Tuning a nanobody against a TIGR04076 family protein

Our target is a TIGR04076 family protein from the TACK group of archaea, possibly a single domain of it.

Target sequence: MSLSRGYLVEVVVKEVRGFCSIGYKPGDRFIIEKYYIRSNQEKPICLHALSSMLTLITPFLKGVSARDLGIGSEDNVGYVQCPDPGKPYTCGGTVVFELKRTNLK

Starting nanobody: QVQLQESGGGLVQPGGSLRLSCAASGTIISKLYLGWYRQAPGKERELVASIFSPEDPDYAESVEGRFTISRDNVKNTLYLQMNSLKPEDTAMYYCRDFFGDSWGQGTQVTVSS

Predicted starting complex, target first:
């Protein structure tokens, strides 16, 4: 069965504030498409970061705009952060991810 | 660090065929998630085909059944076999690695009578 059109979403580290134990740096990324995650496995995928985007990623993959999801000002680019609020509440830090959607028409 | 170089574009008549190549260097091609994009004049760049593994190619609806994406791990090269070409396939074609966000310089495909 040929795949109907869909979207792929690149989850890209945009900014790191404070300390990230995984060592994420800007440009690190993984891909979400269909119902699975694809990665080159150079860094682990943060489970807590993934949890912060779960309610958003499926509607985004299905075409709901980042603007309508409340995570951006454009259709195909949105932003989420990991749940660690950083200092003064934790000793860690916050990673901001850019979610870039590409359709496959 | 990953470098991509496209080749194989040219002028072809409608109904004709071309095979585009994208030579990868800096790593082995099996570690990459590769795709072909195209951009026609005045249009946004669009994903045409992608391949994560040999069993899992994906195609835009406009090229399904006419284009075939593949890779040769020995030659470290990605291919796009384009058959039954139409004037609307005229575009600059780009190879991309999604994991590293690396792009080639592009190769022009022109389909005209």
């Amino acid at each position: 069965m040929s795949l109907s059109r869909g979207y792929l979403v690149e989850v890209v580290v945009k900014e790191v504030r404070g300390f990230c134990s995984i060592g994420y740096k800007p440009g690190d990324r993984f891909i979400i498409e269909k119902y699975y995650i694809r990665s080159n496995q150079e860094k682990p995928i943060c489970l807590h970061a993934l949890s912060s985007m779960l309610t958003l990623i499926t509607p985004f993959l299905k075409g709901v705009s980042a603007r309508d999801l409340g995570i951006g000002s454009e259709d195909n680019v949105g932003y989420v952060q990991c749940p660690d609020p950083g200092k003064p509440y934790t000793c860690g830090g916050t990673v901001v991810f850019e979610l870039k959607r590409t359709n496959l028409k | 660090q990953v470098q991509l170089q496209e080749s194989g574009g040219g002028l072809v008549q409608p109904g004709g065929s071309l095979r585009l190549s994208c030579a990868a260097s800096g790593t082995i091609i099996s570690k990459l998630y590769l795709g072909w994009y195209r951009q026609a004049p005045g249009k946004e760049r669009e994903l045409v085909a992608s391949i994560f593994s040999p069993e899992d190619p994906d195609y835009a609806e406009s090229v399904e059944g006419r284009f075939t994406i593949s890779r040769d791990n020995v030659k470290n090269t990605l291919y796009l076999q384009m058959n039954s070409l139409k004037p609307e396939d005229t575009a600059m074609y780009y190879c991309r690695d999604f994991f590293g966000d690396s792009w080639g310089q592009g190769t022009q495909v022109t389909v005209s009578s």

Numbering runs sequentially along each chain, without an antibody scheme. Every structure and binding effect here is computed, not measured in a laboratory.

The site is mostly strand, with adjoining loops. The target's hydrophobic L8 and I31 lie among its charged E10, R29, E33 and R38, with L104 and K105 at the chain's end. We begin with the starting nanobody as the working design.

Design 1. Y33I, in the binder's CDR1, is predicted to weaken binding greatly. The tyrosine lies against the target's I31, E33 and R38 and hydrogen-bonds to E33. With isoleucine, no reliable complex emerges, which suggests that hydrophobicity cannot replace the ring and its hydroxyl.

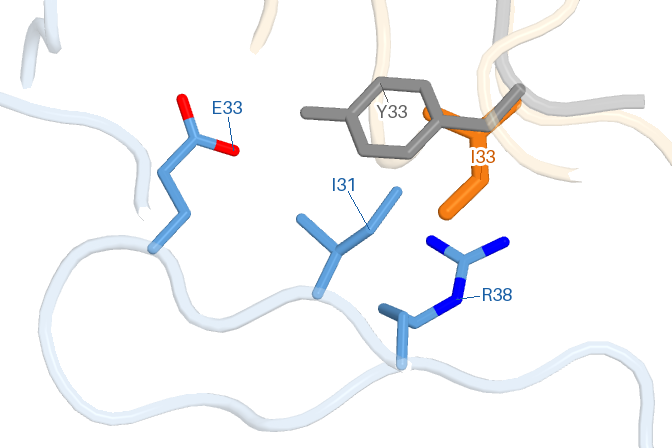
Y33I near target I31, E33 and R38, with the old side chain gray, the new one orange and target residues blue. Only one of the repeated predictions is pictured each time, with dashes for its possible hydrogen bonds; the text follows the consensus of the predictions, so the two can differ.

Design 2. Honestly, the F52L, Y59F, F99Y mutant looks like a big step backward in the prediction. In CDR2, F52 rests on target R38 and Y59 grazes L104, while CDR3's F99 covers I31 and R38 through N40. The variant's placement is uncertain, and we cannot single out a mutation.

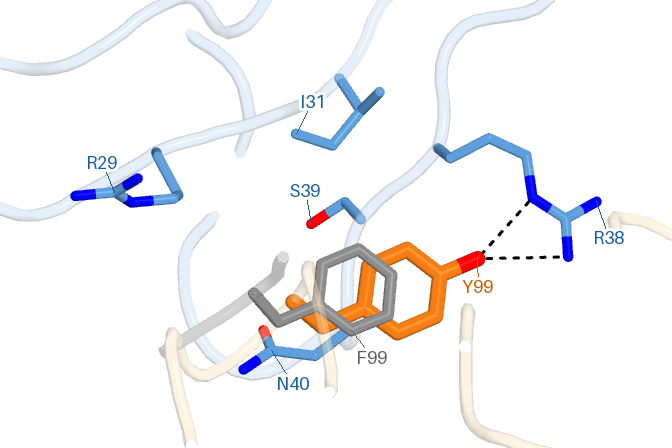
F99Y with target R29, I31 and R38 through N40.

Design 3. The D56E, R96Q, D101Y variant is predicted to perform far worse than the working design. D56 forms salt bridges with target K34 and R38, and in CDR3, R96 pairs with E10 and D101 with R29. Removing both CDR3 charges may be why no clear binding mode remains.

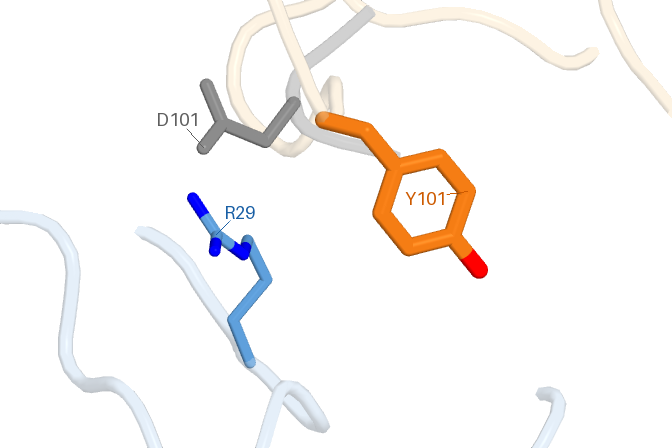
D101Y, overlaid on the earlier pose, with target R29.

Design 4. I28T, F52P and Y59F together seem to enhance predicted affinity. CDR1's position 28 makes no lasting contact either way, proline keeps the contact with target R38, and F59 still grazes L104. Elsewhere, binder L47 and S50 now meet target Y7, S50 with a hydrogen bond, and D58 escapes the like charge of E33. Proline may reshape CDR2, though it is not tested alone. This becomes the working design.

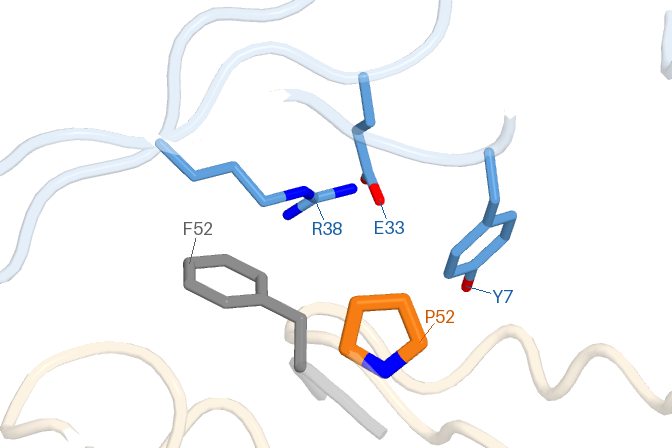
F52P with target Y7, E33 and R38.

Design 5. After S53A, F99L and D101N, predicted affinity is much lower. CDR2's S53 only brushes target R38, but leucine removes the ring over I31, and asparagine cannot form a salt bridge with R29. Either loss could explain the unsettled pose.

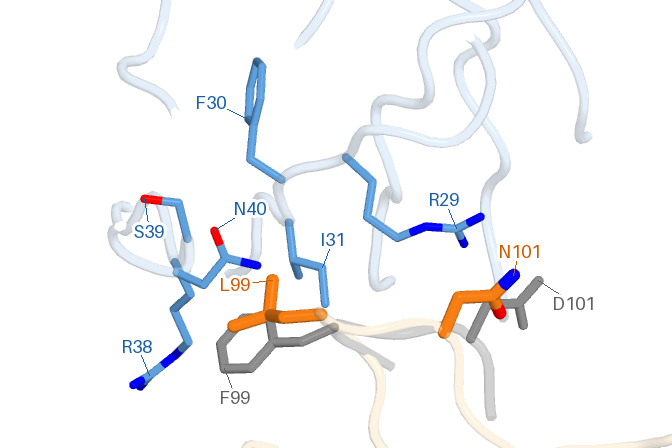
F99L and D101N with target R29 through I31 and R38 through N40.

Design 6. The S53W, F99V, D101T variant is one to drop, with far worse modelled binding and no dependable placement. It adds bulk beside target R38, shrinks the side chain over I31 and removes the charge facing R29. Their effects cannot be separated.

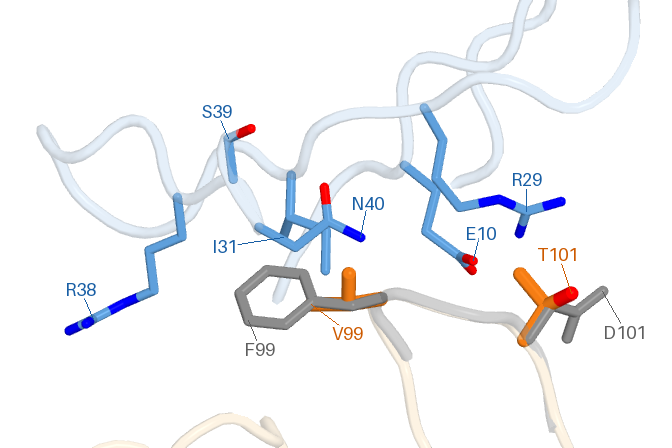
F99V and D101T, overlaid on the earlier pose, with target R29, I31 and R38.

Design 7. Y33K in the binder sharply weakens predicted binding. The tyrosine by now also reaches target L8. Lysine could in principle pair with E33, but no convincing complex forms. Presumably its charge suits neither the hydrophobic L8 and I31 nor the positive R38.

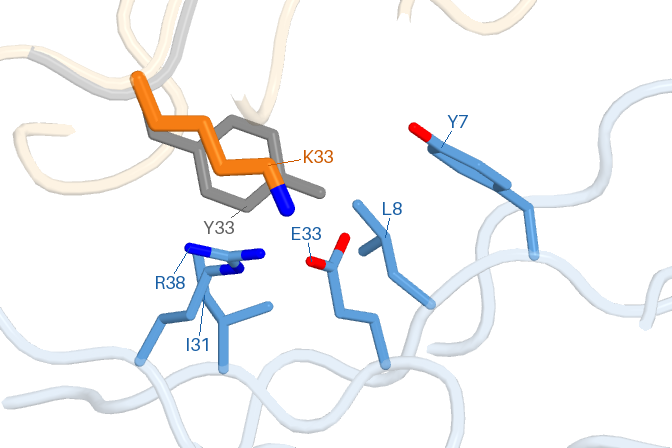
Y33K, overlaid on the earlier pose, with target L8, I31, E33 and R38.

Design 8. The F99W mutant looks like an improvement in the model. Tryptophan keeps phenylalanine's contacts with target I31, R38, S39 and N40 and extends to R29. Binder D101 loses its packing and salt bridge with R29, and Y33 packs less against E33, but the broader ring apparently more than compensates. We carry W99 forward.

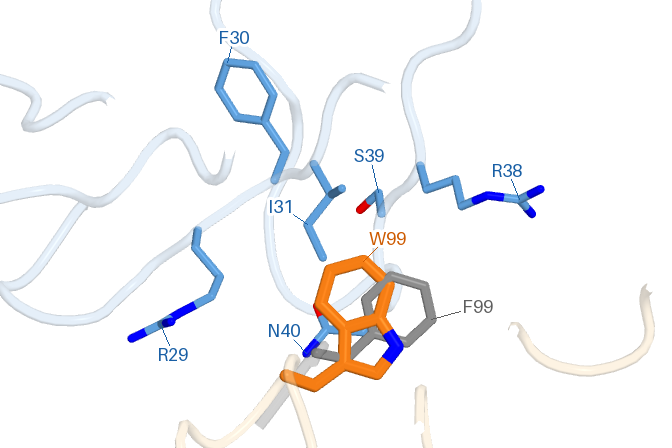
F99W with target R29 through I31 and R38 through N40.

Design 9. Against the target, the S53A, E55D, P57T variant is predicted to outperform the working design. Among these CDR2 positions, 53 still just brushes target R38, while 55 and 57 make no consistent contact. The effect may be indirect: binder D56 gains a salt bridge with R38, despite nearing the negative E33, and D101 settles against R29 again. All three mutations stay.

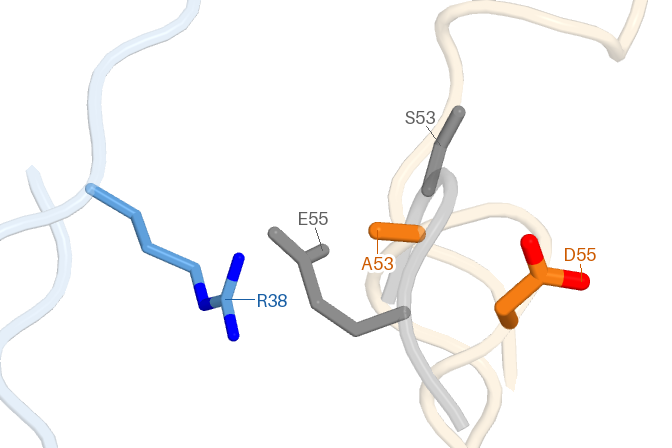
S53A and E55D with target R38.

Design 10. S50T, W99A and D101T seem to diminish predicted affinity severely, leaving the pose unresolved. Threonine crowds a branch into the position that hydrogen-bonds to target Y7. Alanine abandons tryptophan's broad footprint, which now includes F30, and D101's restored salt bridge with R29 becomes impossible.

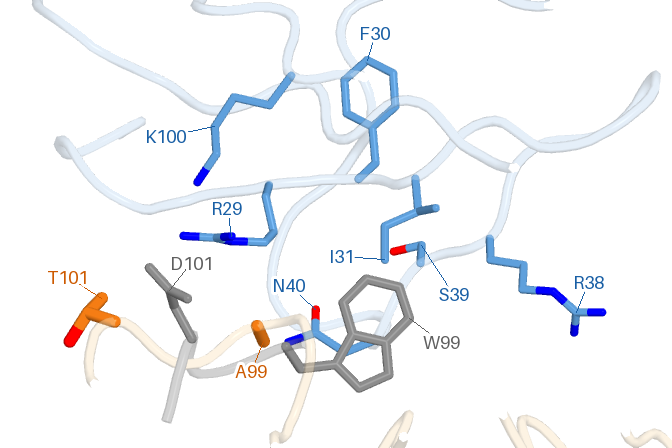
W99A and D101T, overlaid on the earlier pose, with target R29, I31 and R38.

Design 11. After S50N, R96L and D101E, computed affinity is far lower, and the binder finds no definite position. Glutamate keeps the charge facing target R29, but leucine cannot pair with E10, and asparagine may fit Y7 less well than serine does. Any of these could contribute.

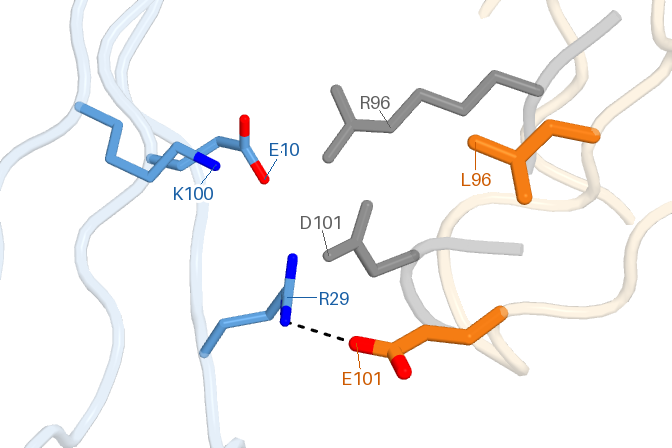
D101E and R96L with target E10, R29 and K100.

Design 12. The P52A, D56Y, R96I variant goes out, as it is expected to bind much worse. It replaces the proline against target R38 and removes the charges that pair with R38 and E10. Those lost pairings plausibly explain why no trustworthy complex appears.

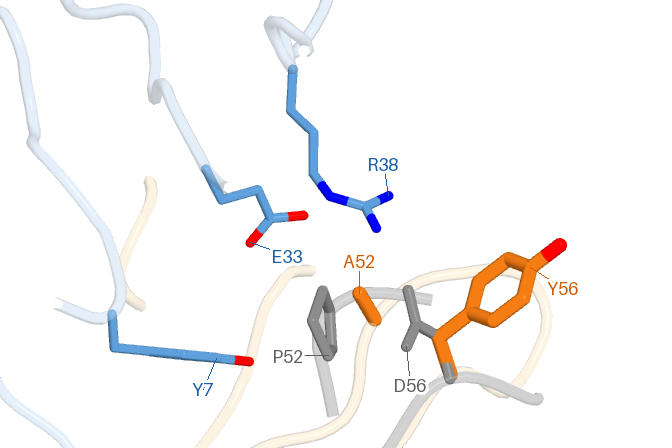
D56Y and P52A, overlaid on the earlier pose, with target Y7, E33 and R38.

Design 13. D58N, F59Y and F98L in the binder weaken predicted binding considerably. D58 has been hydrogen-bonding to target Y7, whereas asparagine lies against L104, which position 59 still skims. CDR3's L98 keeps L8 and I31 and gains a backbone hydrogen bond to R29, but loses E10. Binder E61 picks up R5, yet L47 and S50 lose interactions with Y7, and Y33 leaves L8, suggesting a shifted interface.

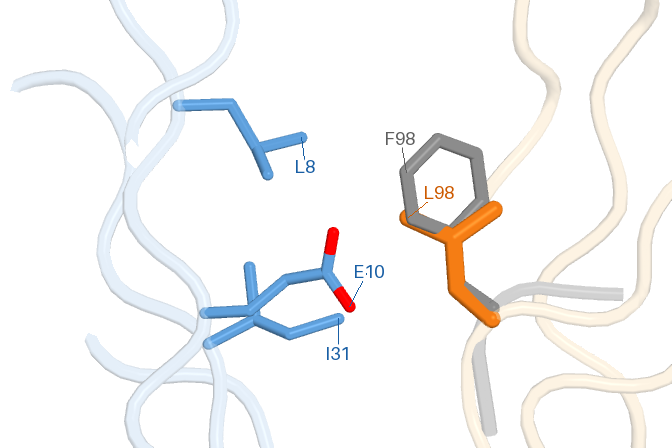
F98L with target L8, E10 and I31.

Design 14. Frankly, the P52Y, D56R, D101Y mutant looks like a major setback in the model, with no assured pose. Tyrosine adds bulk beside target R38, arginine turns an attraction to R38 into likely repulsion, and the charge that pairs with R29 disappears.

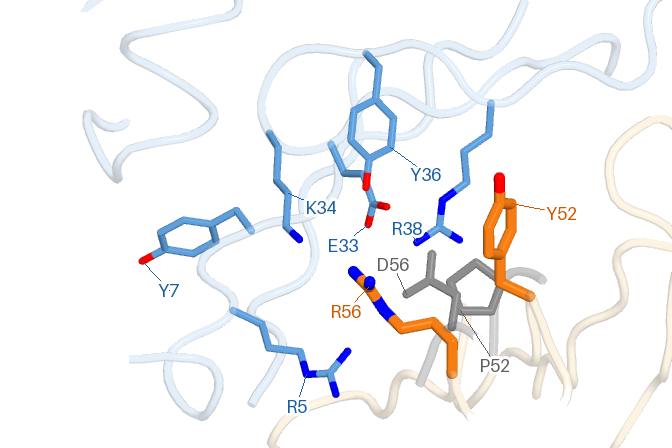
D56R and P52Y with target Y7, E33, K34 and R38.

Design 15. The Y33V, R96I, F98L variant is computed to fare far worse than the working design. It removes both rings over target L8 and I31, along with the hydrogen bond to E33 and the salt bridge to E10. The uncertain placement echoes our other substitutions of Y33, though the blame here may be shared.

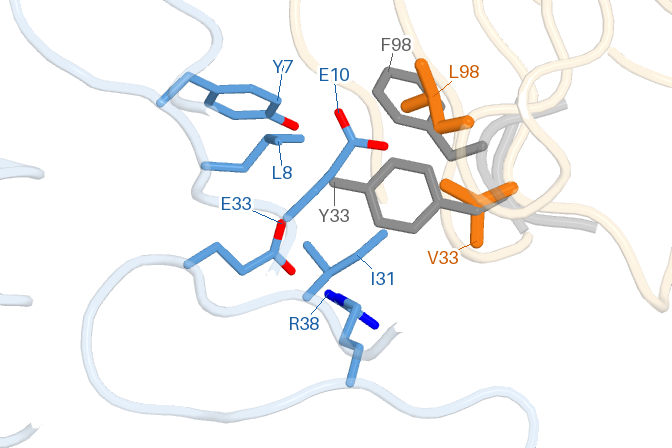
F98L and Y33V, overlaid on the earlier pose, with target L8, E10, I31 and E33.

Design 16. F98A seems to cut predicted affinity steeply. Phenylalanine covers target L8, E10 and I31, while alanine only skims E10, R29 and I31. Binder Y33 again leaves L8, and L47 and S50 lose interactions with Y7. D58 gains a salt bridge with K34 but approaches the negative E33. This lone mutation suggests that the ring helps seat the whole interface.

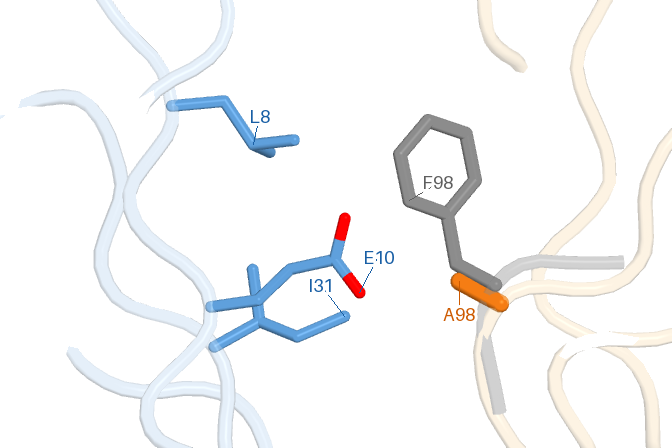
F98A with target L8, E10 and I31.

Design 17. After D56L, F59I and F98M, modelled affinity is much lower, with no clear pose. Leucine cannot pair with target R38, and isoleucine alters a marginal contact with L104. Flexible methionine may be a poor substitute for the flat ring over L8 and I31.

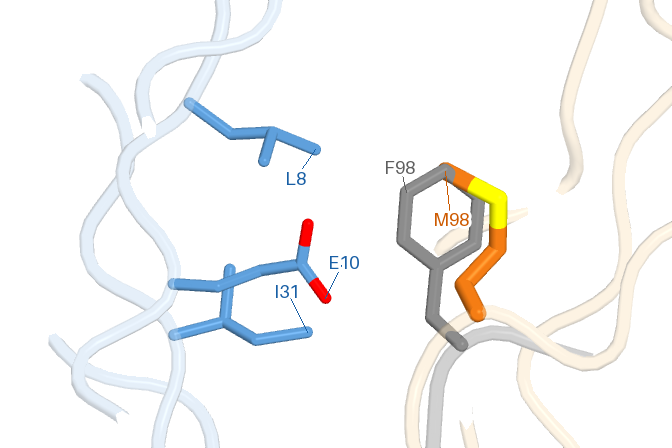
F98M, overlaid on the earlier pose, with target L8, E10 and I31.

Design 18. The P52R, A53Q, W99N variant is a discard, predicted to bind far worse. It brings a positive charge and a longer side chain near target R38, and puts a small polar group over I31. Repulsion and lost surface could both account for its ill-defined placement.

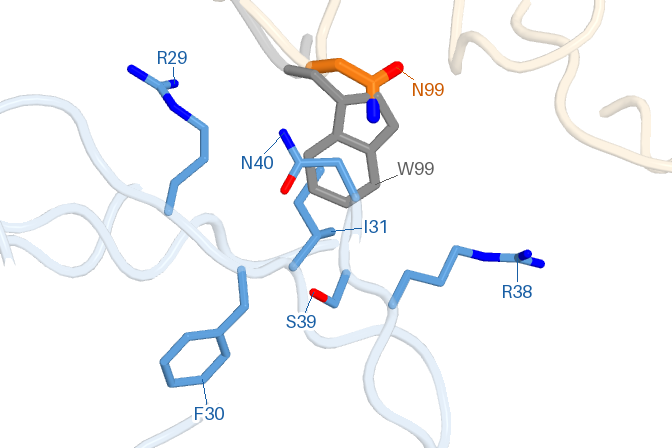
W99N with target R29 through I31 and R38 through N40.

The best overall is design 9, which carries I28T, F52P, S53A, E55D, P57T, Y59F and F99W. Its modelled interface is confident, and its predicted binding is far better than the starting nanobody's.

Final sequence: QVQLQESGGGLVQPGGSLRLSCAASGTTISKLYLGWYRQAPGKERELVASIPAPDDTDFAESVEGRFTISRDNVKNTLYLQMNSLKPEDTAMYYCRDFWGDSWGQGTQVTVSS

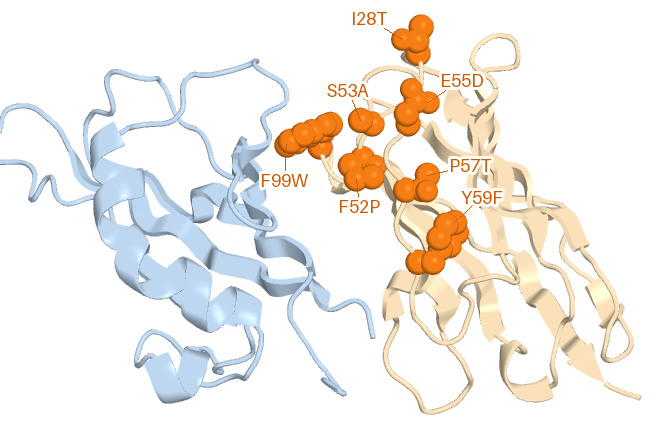
The final complex, with the target pale blue, the binder pale orange and side chains that differ from the start as orange spheres.

So what does this target want? The predictions favor three aromatic binder residues around its I31: tyrosine at 33, hydrogen-bonding to E33; phenylalanine at 98, covering L8 and E10; and tryptophan at 99, spanning R29 to N40 across the site. Single mutations support each choice.

Around that core, they favor complementary charges, with binder R96 facing E10, D101 facing R29 and D56 facing R38. They also favor a CDR2 with P52 against R38 and with S50 and D58 hydrogen-bonding to Y7. These preferences are less certain, because the positions only change in combinations. In the framework, the untested L47 meets target Y7, T102 and L104, and E61 makes a backbone hydrogen bond with K105.

The predictions argue against shrinking the three rings, removing the paired charges or placing a positive side chain near the target's R38.